User: A leucine on a helix sits at the heart of this site, flanked by other nonpolar side chains. The target is a bacterial HTH araC/xylS-type domain-containing protein, and the design is a 64-residue minibinder.

Target: MKLIKTYKQVNEKDKDLDFRISKMEDIYESRNGEIDVPHIHEYYTMLLTIKAKGKHVIDFKSYPLSDNQVFFIKPHQVHQVVEDKKSFGFVIVFSNQFLVKNNINTCFIDDLNLFNNFGENPPLILNNKEQEKLSNYVLEMLLYSQSEIMFKEEAIGALLKLLLIHCHNLCSKSPKETIQGCPGNSVLKSFKNLVSENYSIWHSTSNYANELNISPDHLNRIIKSLTGKTAKAHIQGQIIIIAKRLIYFTDLSSKEIGHKLGFSEPANFSAFFKNCTGVPPSKFKTTI

Starting design: GYVEEAKKYLTDKQLEFLLDMMRFYVFAGMKDDGVFVRGVRMFAPNEEEAKRAKELIEKQVAEE

In silico complex, binder last:
Amino acid sequence: MKLIKTYKQVNEKDKDLDFRISKMEDIYESRNGEIDVPHIHEYYTMLLTIKAKGKHVIDFKSYPLSDNQVFFIKPHQVHQVVEDKKSFGFVIVFSNQFLVKNNINTCFIDDLNLFNNFGENPPLILNNKEQEKLSNYVLEMLLYSQSEIMFKEEAIGALLKLLLIHCHNLCSKSPKETIQGCPGNSVLKSFKNLVSENYSIWHSTSNYANELNISPDHLNRIIKSLTGKTAKAHIQGQIIIIAKRLIYFTDLSSKEIGHKLGFSEPANFSAFFKNCTGVPPSKFKTTI
Amino acid sequence: GYVEEAKKYLTDKQLEFLLDMMRFYVFAGMKDDGVFVRGVRMFAPNEEEAKRAKELIEKQVAEE
């Protein structure tokens, strides 16, 4: 709990930013010994670590920050890097606009399955050779960014697409499912997308199973076999992450938050939140 | 020193970038995939000046 400080507002540093690469060591030095603050971005973020020690807190869930990792963070997720010492690596940010300009559509991003994990963001773990390969893609992008050659933005976009494809193929998540079909063919992929779109309306596994034309038991078996958690656990996890975000960044009451999340009675939301997190919504707000 | 001579072939911004890249490879103990050489050739005025700039950058980082 002391790792996450109470914040009065979110700083929006680069509202019109399309693309940027920063070195982690430079960001660390710019803080001049101060701890990074939680922040929200309107862009995708990739964090590629080479040497790191600490924690990466994403949507109030803490992940170990260590060597040879890639984190994938969607727009509007809250994240904070808490470093025990200066880290080395790269932060790569890009907007939806940048993707569109480079013919990297959202369907392709969804198929890569790097950014959508039911609101969770466990890092991709690399060996040294894999880290070197990814780092060389990033350095090539930096090279073009420092140049004045024609079509440099298109070159950077092509390199970004290759970086994303390479990350997909390194991912330990079920590659057969993600490779198996065209966009939308995988049950896991379709379920992830449906949860992302409908969690505030559809709270039960049966809602999603019906849309996918399979039984709830079959959906649970597939999702549990591929992820280690039931479909129900993933749905509840998504709702909780959004609830925490609303508590932290808005002045909405627990009643208003429950209503936005599809709870007809405020007591039902409060009980749900306490059951999932161990504390009621009002206490969660005061402990952050 | 090496940095001052390298400025004959590279702007301050280009030189800083290439030095940081070489330092990164040395620090990380990683094998560059030709990116550094392409960078030097992209920034330097011609092939012979690119060779010289590369040597100066390598010497500077090696002495650090």
């Amino acid at each position: 709990m002391k790792l996450i400080k109470t914040y009065k507002q979110v700083n929006e540093k680069d509202k019109d930013l399309d693309f940027r690469i920063s070195k982690m060591e430079d960001i660390y030095e710019s803080r001049n010994g101060e701890i990074d603050v939680p922040h929200i971005h309107e862009y995708y973020t990739m964090l590629l670590t080479i040497k790191a020690k600490g924690k990466h807190v994403i949507d109030f869930k803490s992940y170990p920050l260590s060597d040879n990792q890639v984190f994938f963070i969607k727009p509007h997720q809250v994240h904070q890097v808490v470093e025990d010492k200066k880290s080395f690596g790269f932060v790569i940010v890009f907007s939806n606009q940048f993707l569109v300009k480079n013919n990297i559509n959202t369907c392709f991003i969804d198929d890569l399955n790097l950014f959508n994990n039911f609101g969770e963001n466990p890092p991709l773990i690399l060996n040294n050779k894999e880290q070197e390969k990814l780092s060389n893609y990033v350095l090539e992008m930096l090279l073009y960014s420092q140049s004045e050659i024609m079509f440099k933005e298109e070159a950077i976009g092509a390199l970004l697409k290759l970086l994303l494809i390479h990350c997909h193929n390194l991912c330990s998540k079920s590659p057969k499912e993600t490779i198996q079909g065209c966009p939308g063919n995988s049950v896991l992929k379709s379920f992830k997308n449906l949860v992302s779109e409908n969690y505030s309306i559809w709270h039960s596994t049966s809602n999603y199973a019906n849309e996918l034309n399979i039984s709830p038991d079959h959906l649970n078996r597939i999702i549990k076999s591929l992820t280690g958690k039931t479909a129900k656990a993933h749905i509840q996890g998504q709702i909780i992450i959004i609830a925490k975000r609303l508590i932290y960044f808005t002045d909405l009451s627990s009643k208003e938050i429950g209503h936005k999340l599809g709870f007809s009675e405020p007591a039902n939301f409060s009980a749900f939140f306490k059951n999932c997190t161990g504390v009621p919504p009002s206490k969660f707000k005061t402990t952050i | 020193g090496y940095v001052e001579e390298a400025k004959k072939y590279l702007t301050d911004k280009q030189l800083e970038f290439l030095l940081d890249m070489m330092r990164f490879y040395v620090f990380a103990g990683m094998k560059d995939d030709g990116v550094f050489v392409r960078g030097v050739r992209m920034f330097a005025p011609n092939e012979e000046e690119a060779k010289r700039a590369k040597e100066l950058i390598e010497k500077q980082v090696a002495e650090e």

How do they meet?

Reply: All the structures and binding effects here are computed predictions, not measurements. The leucine is the target's Leu139, covered by the binder's Phe24 and Tyr25 from helix 2 and Val35 from helix 3. The binder's Phe17, Met42 and Phe43 gather around the target's Leu143. This design is the baseline until a variant improves on it.

User: Would Met42 to Phe, with Gln60 to Arg, help or hurt the interaction?

Reply: Hurt, badly, in the prediction. Met42 lies against the target's Leu143, Tyr144, Ser147 and Ile149, while Gln60, in helix 4, makes no lasting contact. The variant has no reliable docked position. A rigid ring may fit poorly where methionine can bend, but neither edit is isolated.

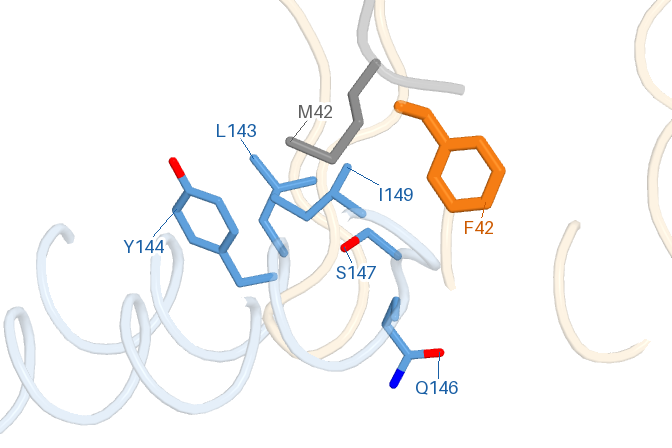
Met42 to Phe on the baseline's pose, with the old side chain gray, the new one orange, and the target's Leu143, Tyr144, Gln146, Ser147 and Ile149 blue. In every panel, a dashed line is a polar contact in that particular model; the description keeps to bonds found in a majority of the models.

User: Does Asp32 to Asn, with Val35 to Ile, hurt binding?

Reply: Yes, predicted binding falls sharply. Asp32, in the loop between helices 2 and 3, grazes the target's Asn136, and Val35 rests on its Leu139 and Glu140. The variant cannot be placed with confidence, and the contacts don't explain why such modest edits cost so much.

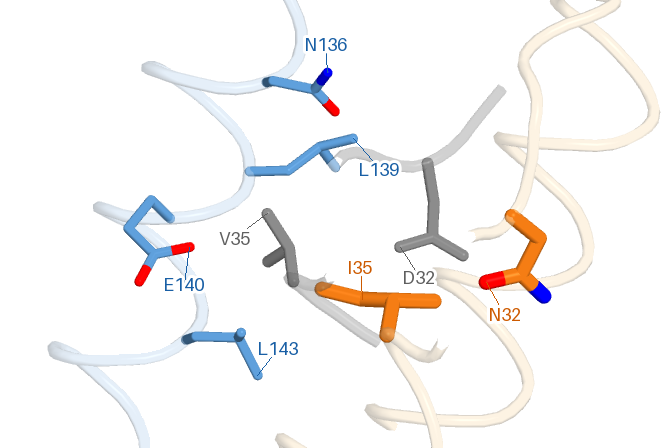
Val35 to Ile and Asp32 to Asn, with the target's Asn136, Leu139, Glu140 and Leu143.

User: Would Arg38 to His, with Gly39 to Glu, strengthen the grip?

Reply: No, the modelled grip is far weaker. In helix 3, Arg38 forms a salt bridge with the target's Glu140, and Gly39 just brushes its Leu143. No dependable complex emerges afterward. Histidine is shorter and mostly neutral, and glutamate brings charge toward a nonpolar surface, so either could be responsible.

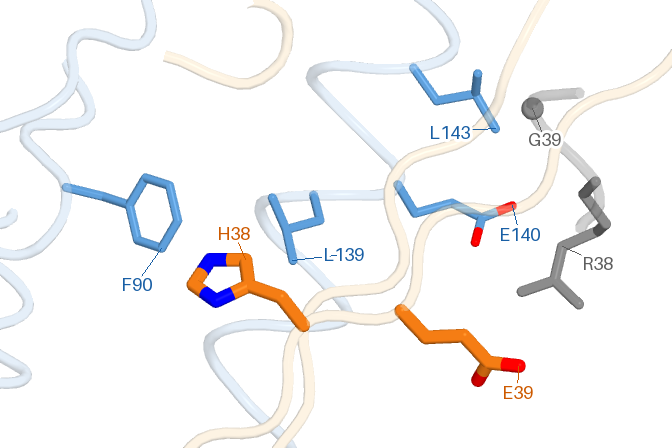
Arg38 to His and Gly39 to Glu on the baseline's pose, with the target's Phe90, Leu139, Glu140 and Leu143.

User: Would Lys31 to Glu help or hurt?

Reply: It is predicted to hurt a great deal. Lys31, in the loop, makes a backbone hydrogen bond with the target's Asn136, whereas the variant's placement is uncertain. Glutamate has the same backbone, so the cause may be its negative charge near the target's Glu132, or a change in loop shape.

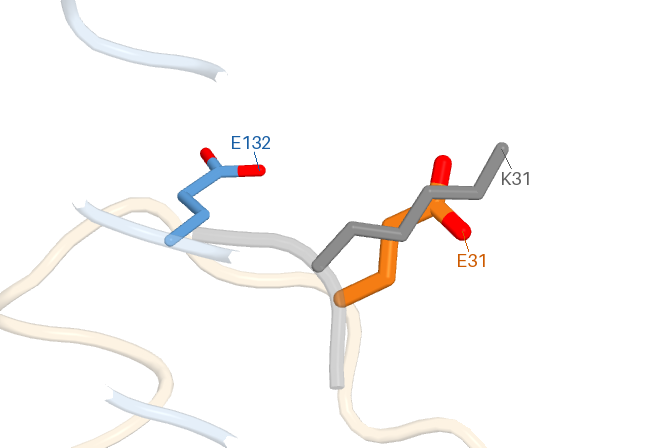
Lys31 to Glu, with the target's Glu132.

User: Does Ala28 to Val, with Asp32 to Asn, hurt binding?

Reply: No, it improves predicted binding, and both edits enter the baseline. Ala28, in helix 2, has no consistent partner, but the larger valine reaches the target's Ile50. Residue 32 still only grazes the target's Asn136. Elsewhere, the binder's Met21 gains the target's Leu139, while its Asp33 leaves Asn136 and its Met42 leaves Tyr144 and Ser147. The added nonpolar packing is a plausible cause, though the credit belongs to the pair.

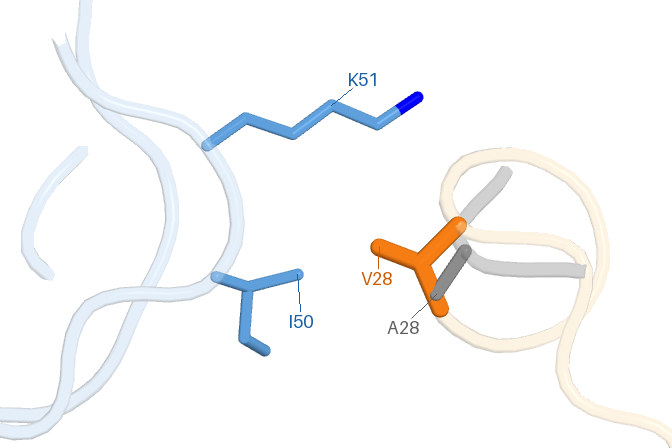
Ala28 to Val, with the target's Ile50 and Lys51.

User: Would Phe17 to Leu strengthen the grip?

Reply: No, it greatly weakens the computed grip. Phe17, in helix 2, spreads across the target's Leu142, Leu143 and Gln146. With leucine, the binder finds no convincing position. Leucine is also nonpolar, so the ring's reach and flat shape probably matter.

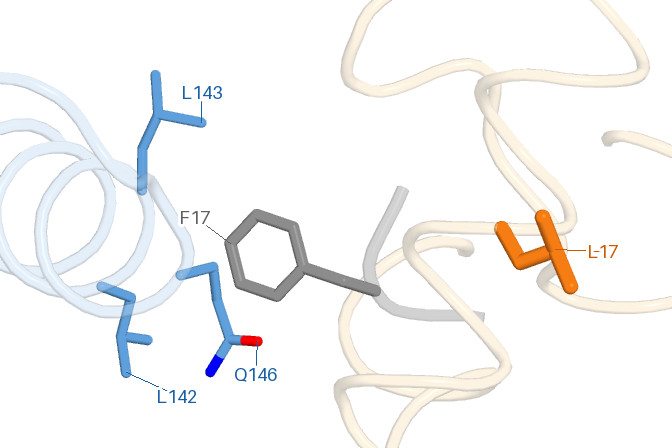
Phe17 to Leu on the baseline's pose, with the target's Leu142, Leu143 and Gln146.

User: Would Asn32 back to Asp, with Asp33 to Glu, help or hurt?

Reply: Hurt, by a wide predicted margin. Residue 32 loses its faint touch on the target's Asn136, and residue 33 has no regular contact before or after. That hardly explains the result. The added negative charge might unsettle the loop.

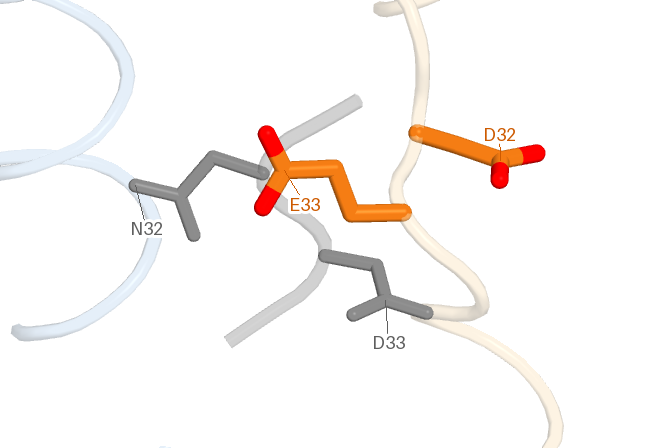
Asn32 to Asp and Asp33 to Glu, with the baseline laid onto the variant's pose.

User: Does Phe24 to Thr hurt binding?

Reply: Yes, it is expected to hurt severely. Phe24 links Ile50 and Phe90 on the target's strands with Leu139 on its helix. The variant has no trustworthy binding position, probably because threonine is too small and polar to span that patch.

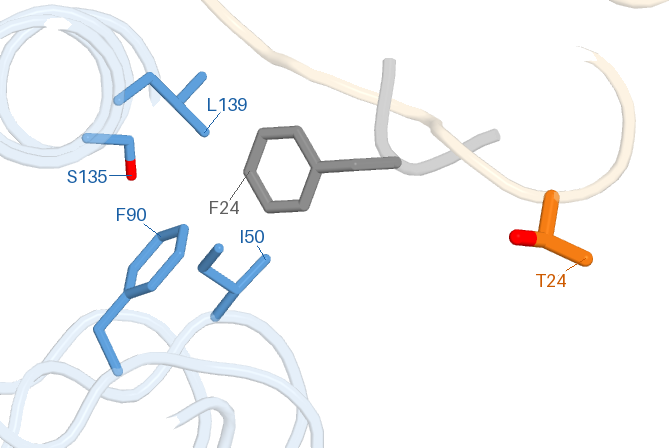
Phe24 to Thr on the baseline's pose, with the target's Ile50, Phe90, Ser135 and Leu139.

User: Would Met42 to Ile tighten the binder's hold?

Reply: No, the predicted hold is much weaker. Met42 now leans on the target's Leu143, and isoleucine leaves the docking unresolved. As with the earlier phenylalanine variant, a less adaptable shape may be the problem, since all these side chains are nonpolar.

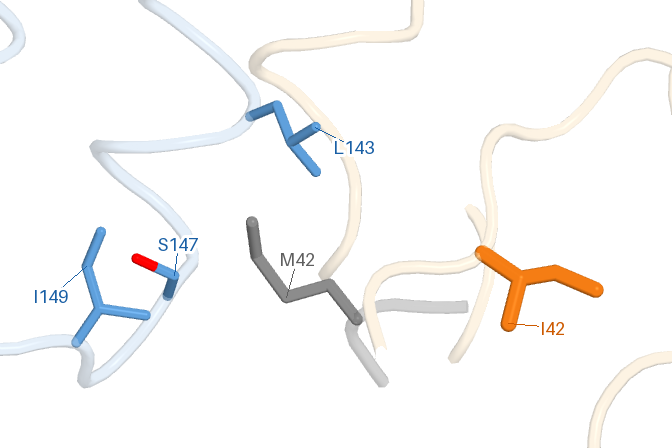
Met42 to Ile on the baseline's pose, with the target's Leu143, Ser147 and Ile149.

User: Would Asp20 to Trp help or hurt the interaction?

Reply: Help, according to the prediction, so Trp20 joins the baseline. Asp20, in helix 2, forms a salt bridge with the target's Lys23 in the starting design but by now scarcely reaches it. Tryptophan lies against the target's Lys23, Phe90, Leu139 and Leu142. Its broad ring probably covers nonpolar surface that aspartate cannot, including the lysine's carbon chain. The binder's Phe24 also picks up the target's Ser135, and its Met30 picks up Asn136.

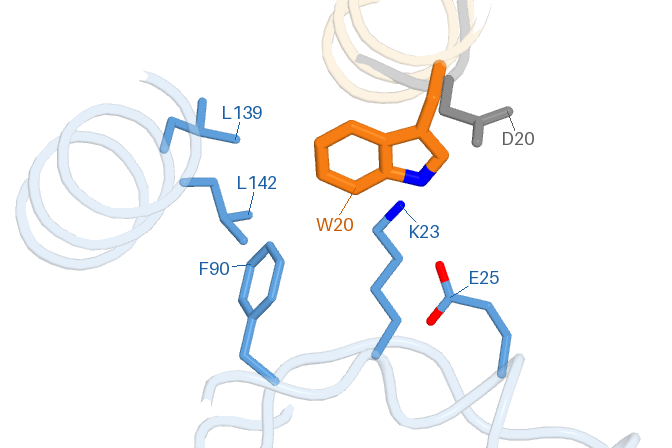
Asp20 to Trp, with the target's Lys23, Glu25, Phe90, Leu139 and Leu142.

User: Does Phe17 to Met, with Val35 to Ala, hurt binding?

Reply: Yes, computed binding is weaker. Met17 keeps the target's Leu143 and Gln146 but loses Leu142. Ala35 keeps the target's Leu139 and Glu140 but loses Leu143. Each edit thins the cover over the leucines, so both may contribute.

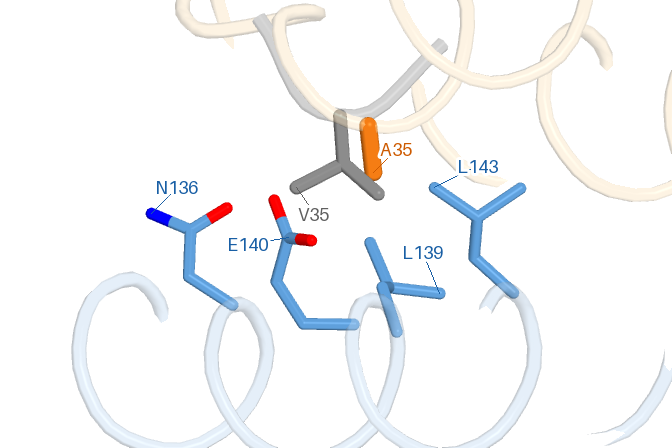
Val35 to Ala, with the target's Asn136, Leu139, Glu140 and Leu143.

User: Would Tyr25 to Ile strengthen the grip?

Reply: No, the expected grip is far weaker. Tyr25 sits against the target's Leu139, and with isoleucine no clear bound arrangement appears. A shorter side chain that branches beside the backbone may fail to fill the ring's space.

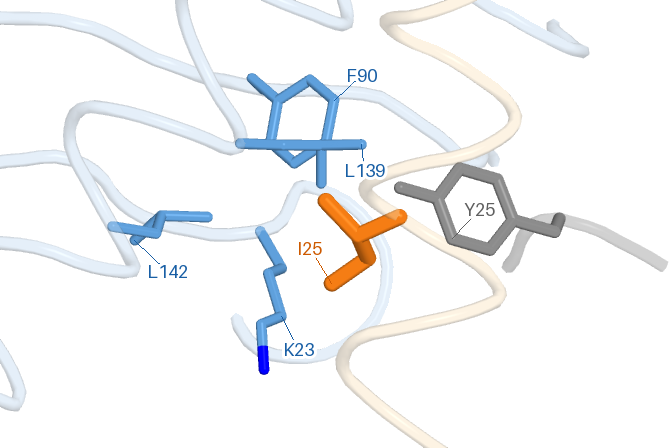
Tyr25 to Ile on the baseline's pose, with the target's Lys23, Phe90, Leu139 and Leu142.

User: Would Met30 to Ala, with Val35 to Tyr, help or hurt?

Reply: Hurt, heavily, in the model. Met30, in the loop, rests on the target's Glu132 and Asn136, and alanine reaches neither. Tyr35 keeps the target's Leu139 and Glu140 but trades Leu143 for Asn136. The binder's Phe24, Tyr25 and Phe43 lose the target's Ser135, Leu139 and Leu143 respectively, although Trp20 gains a hydrogen bond to the target's Glu25. The bulky tyrosine may shift the binder, but its effect cannot be separated from the missing methionine.

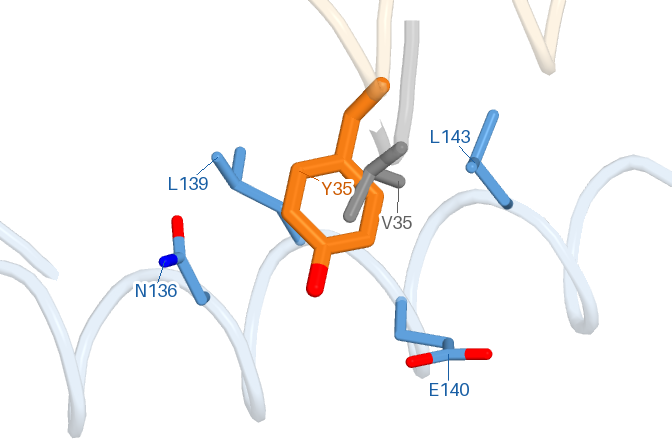
Val35 to Tyr, with the target's Asn136, Leu139, Glu140 and Leu143.

User: Does Phe27 to Leu, with Val28 to Gln, hurt binding?

Reply: Yes, predicted binding drops. Phe27, in helix 2, covers the target's Lys51 and Phe88, while leucine keeps only Phe88. Gln28 still meets the target's Ile50. The binder's Tyr25 gains a hydrogen bond to the target's Asn136, which Val35 now touches too, but Met30 loses that residue and Phe24 loses the target's Ser135. Losing a ring, or putting a polar amide against isoleucine, could outweigh the gains.

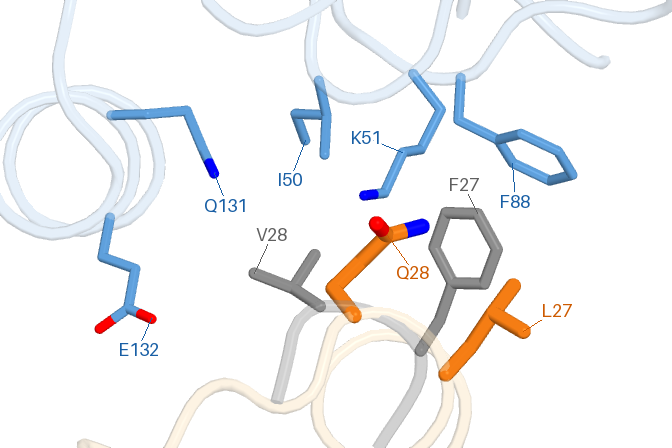
Phe27 to Leu and Val28 to Gln, with the target's Ile50, Lys51, Phe88, Gln131 and Glu132.

User: Would Val35 to Ile alone strengthen the grip?

Reply: No, modelled binding stays roughly where it is, and the baseline keeps valine. Isoleucine retains the target's Leu139, Glu140 and Leu143 and adds Asn136, which the binder's Met30 loses. The extra carbon seems tolerated here, so the earlier setback alongside Asp32 to Asn may reflect that pairing or the different baseline.

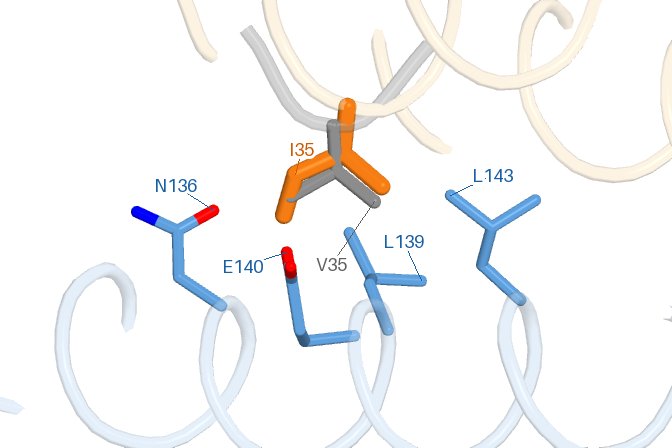
Val35 to Ile, with the target's Asn136, Leu139, Glu140 and Leu143.

User: Would Trp20 to Tyr, with Met30 to Arg, help or hurt?

Reply: It is predicted to hurt greatly. Trp20 spans the target's Lys23, Phe90, Leu139 and Leu142, and Met30 lies on its Glu132 and Asn136. The variant cannot be reliably positioned. The smaller ring may cover too little, or arginine may suit the loop poorly despite the nearby glutamate.

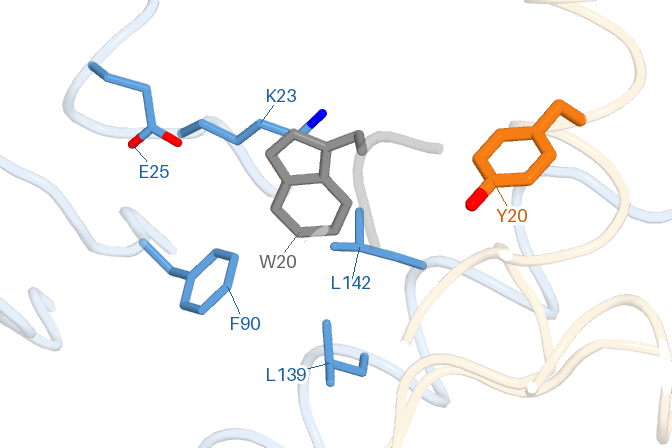
Trp20 to Tyr on the baseline's pose, with the target's Lys23, Glu25, Phe90, Leu139 and Leu142.

User: Which design comes out best?

Reply: The one carrying Asp20 to Trp, Ala28 to Val and Asp32 to Asn. It is predicted to bind far better than the start, with a confidently modelled interface.

Its sequence: GYVEEAKKYLTDKQLEFLLWMMRFYVFVGMKNDGVFVRGVRMFAPNEEEAKRAKELIEKQVAEE

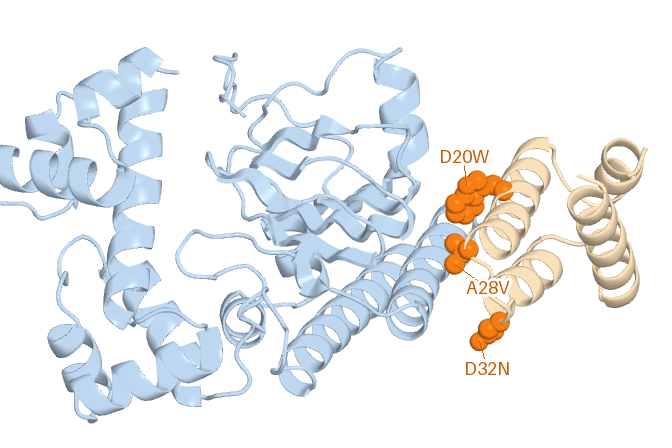
The whole complex, with the target pale blue, the binder pale orange, and the binder's Trp20, Val28 and Asn32 as orange spheres.

User: What does this target want from a binder?

Reply: The predictions favor broad nonpolar cover over the target's Leu139, Leu142 and Leu143, extending to Ile50, Phe88 and Phe90 on its strands. On the binder's helix 2, that means large rings at Phe17, Trp20, Phe24 and Tyr25. Phe27 and Val28 also look useful, as do Met30 and a neutral Asn32 in the loop, though that evidence comes from paired edits. On helix 3, they favor valine or isoleucine at 35 and a flexible Met42. The best design also keeps Phe43 against the target's Leu143 and the salt bridge from Arg38 to the target's Glu140.

The predictions argue against shrinking the helix 2 rings, branching at 42 or adding negative charge to the loop, and less certainly against a very small or very large side chain at 35.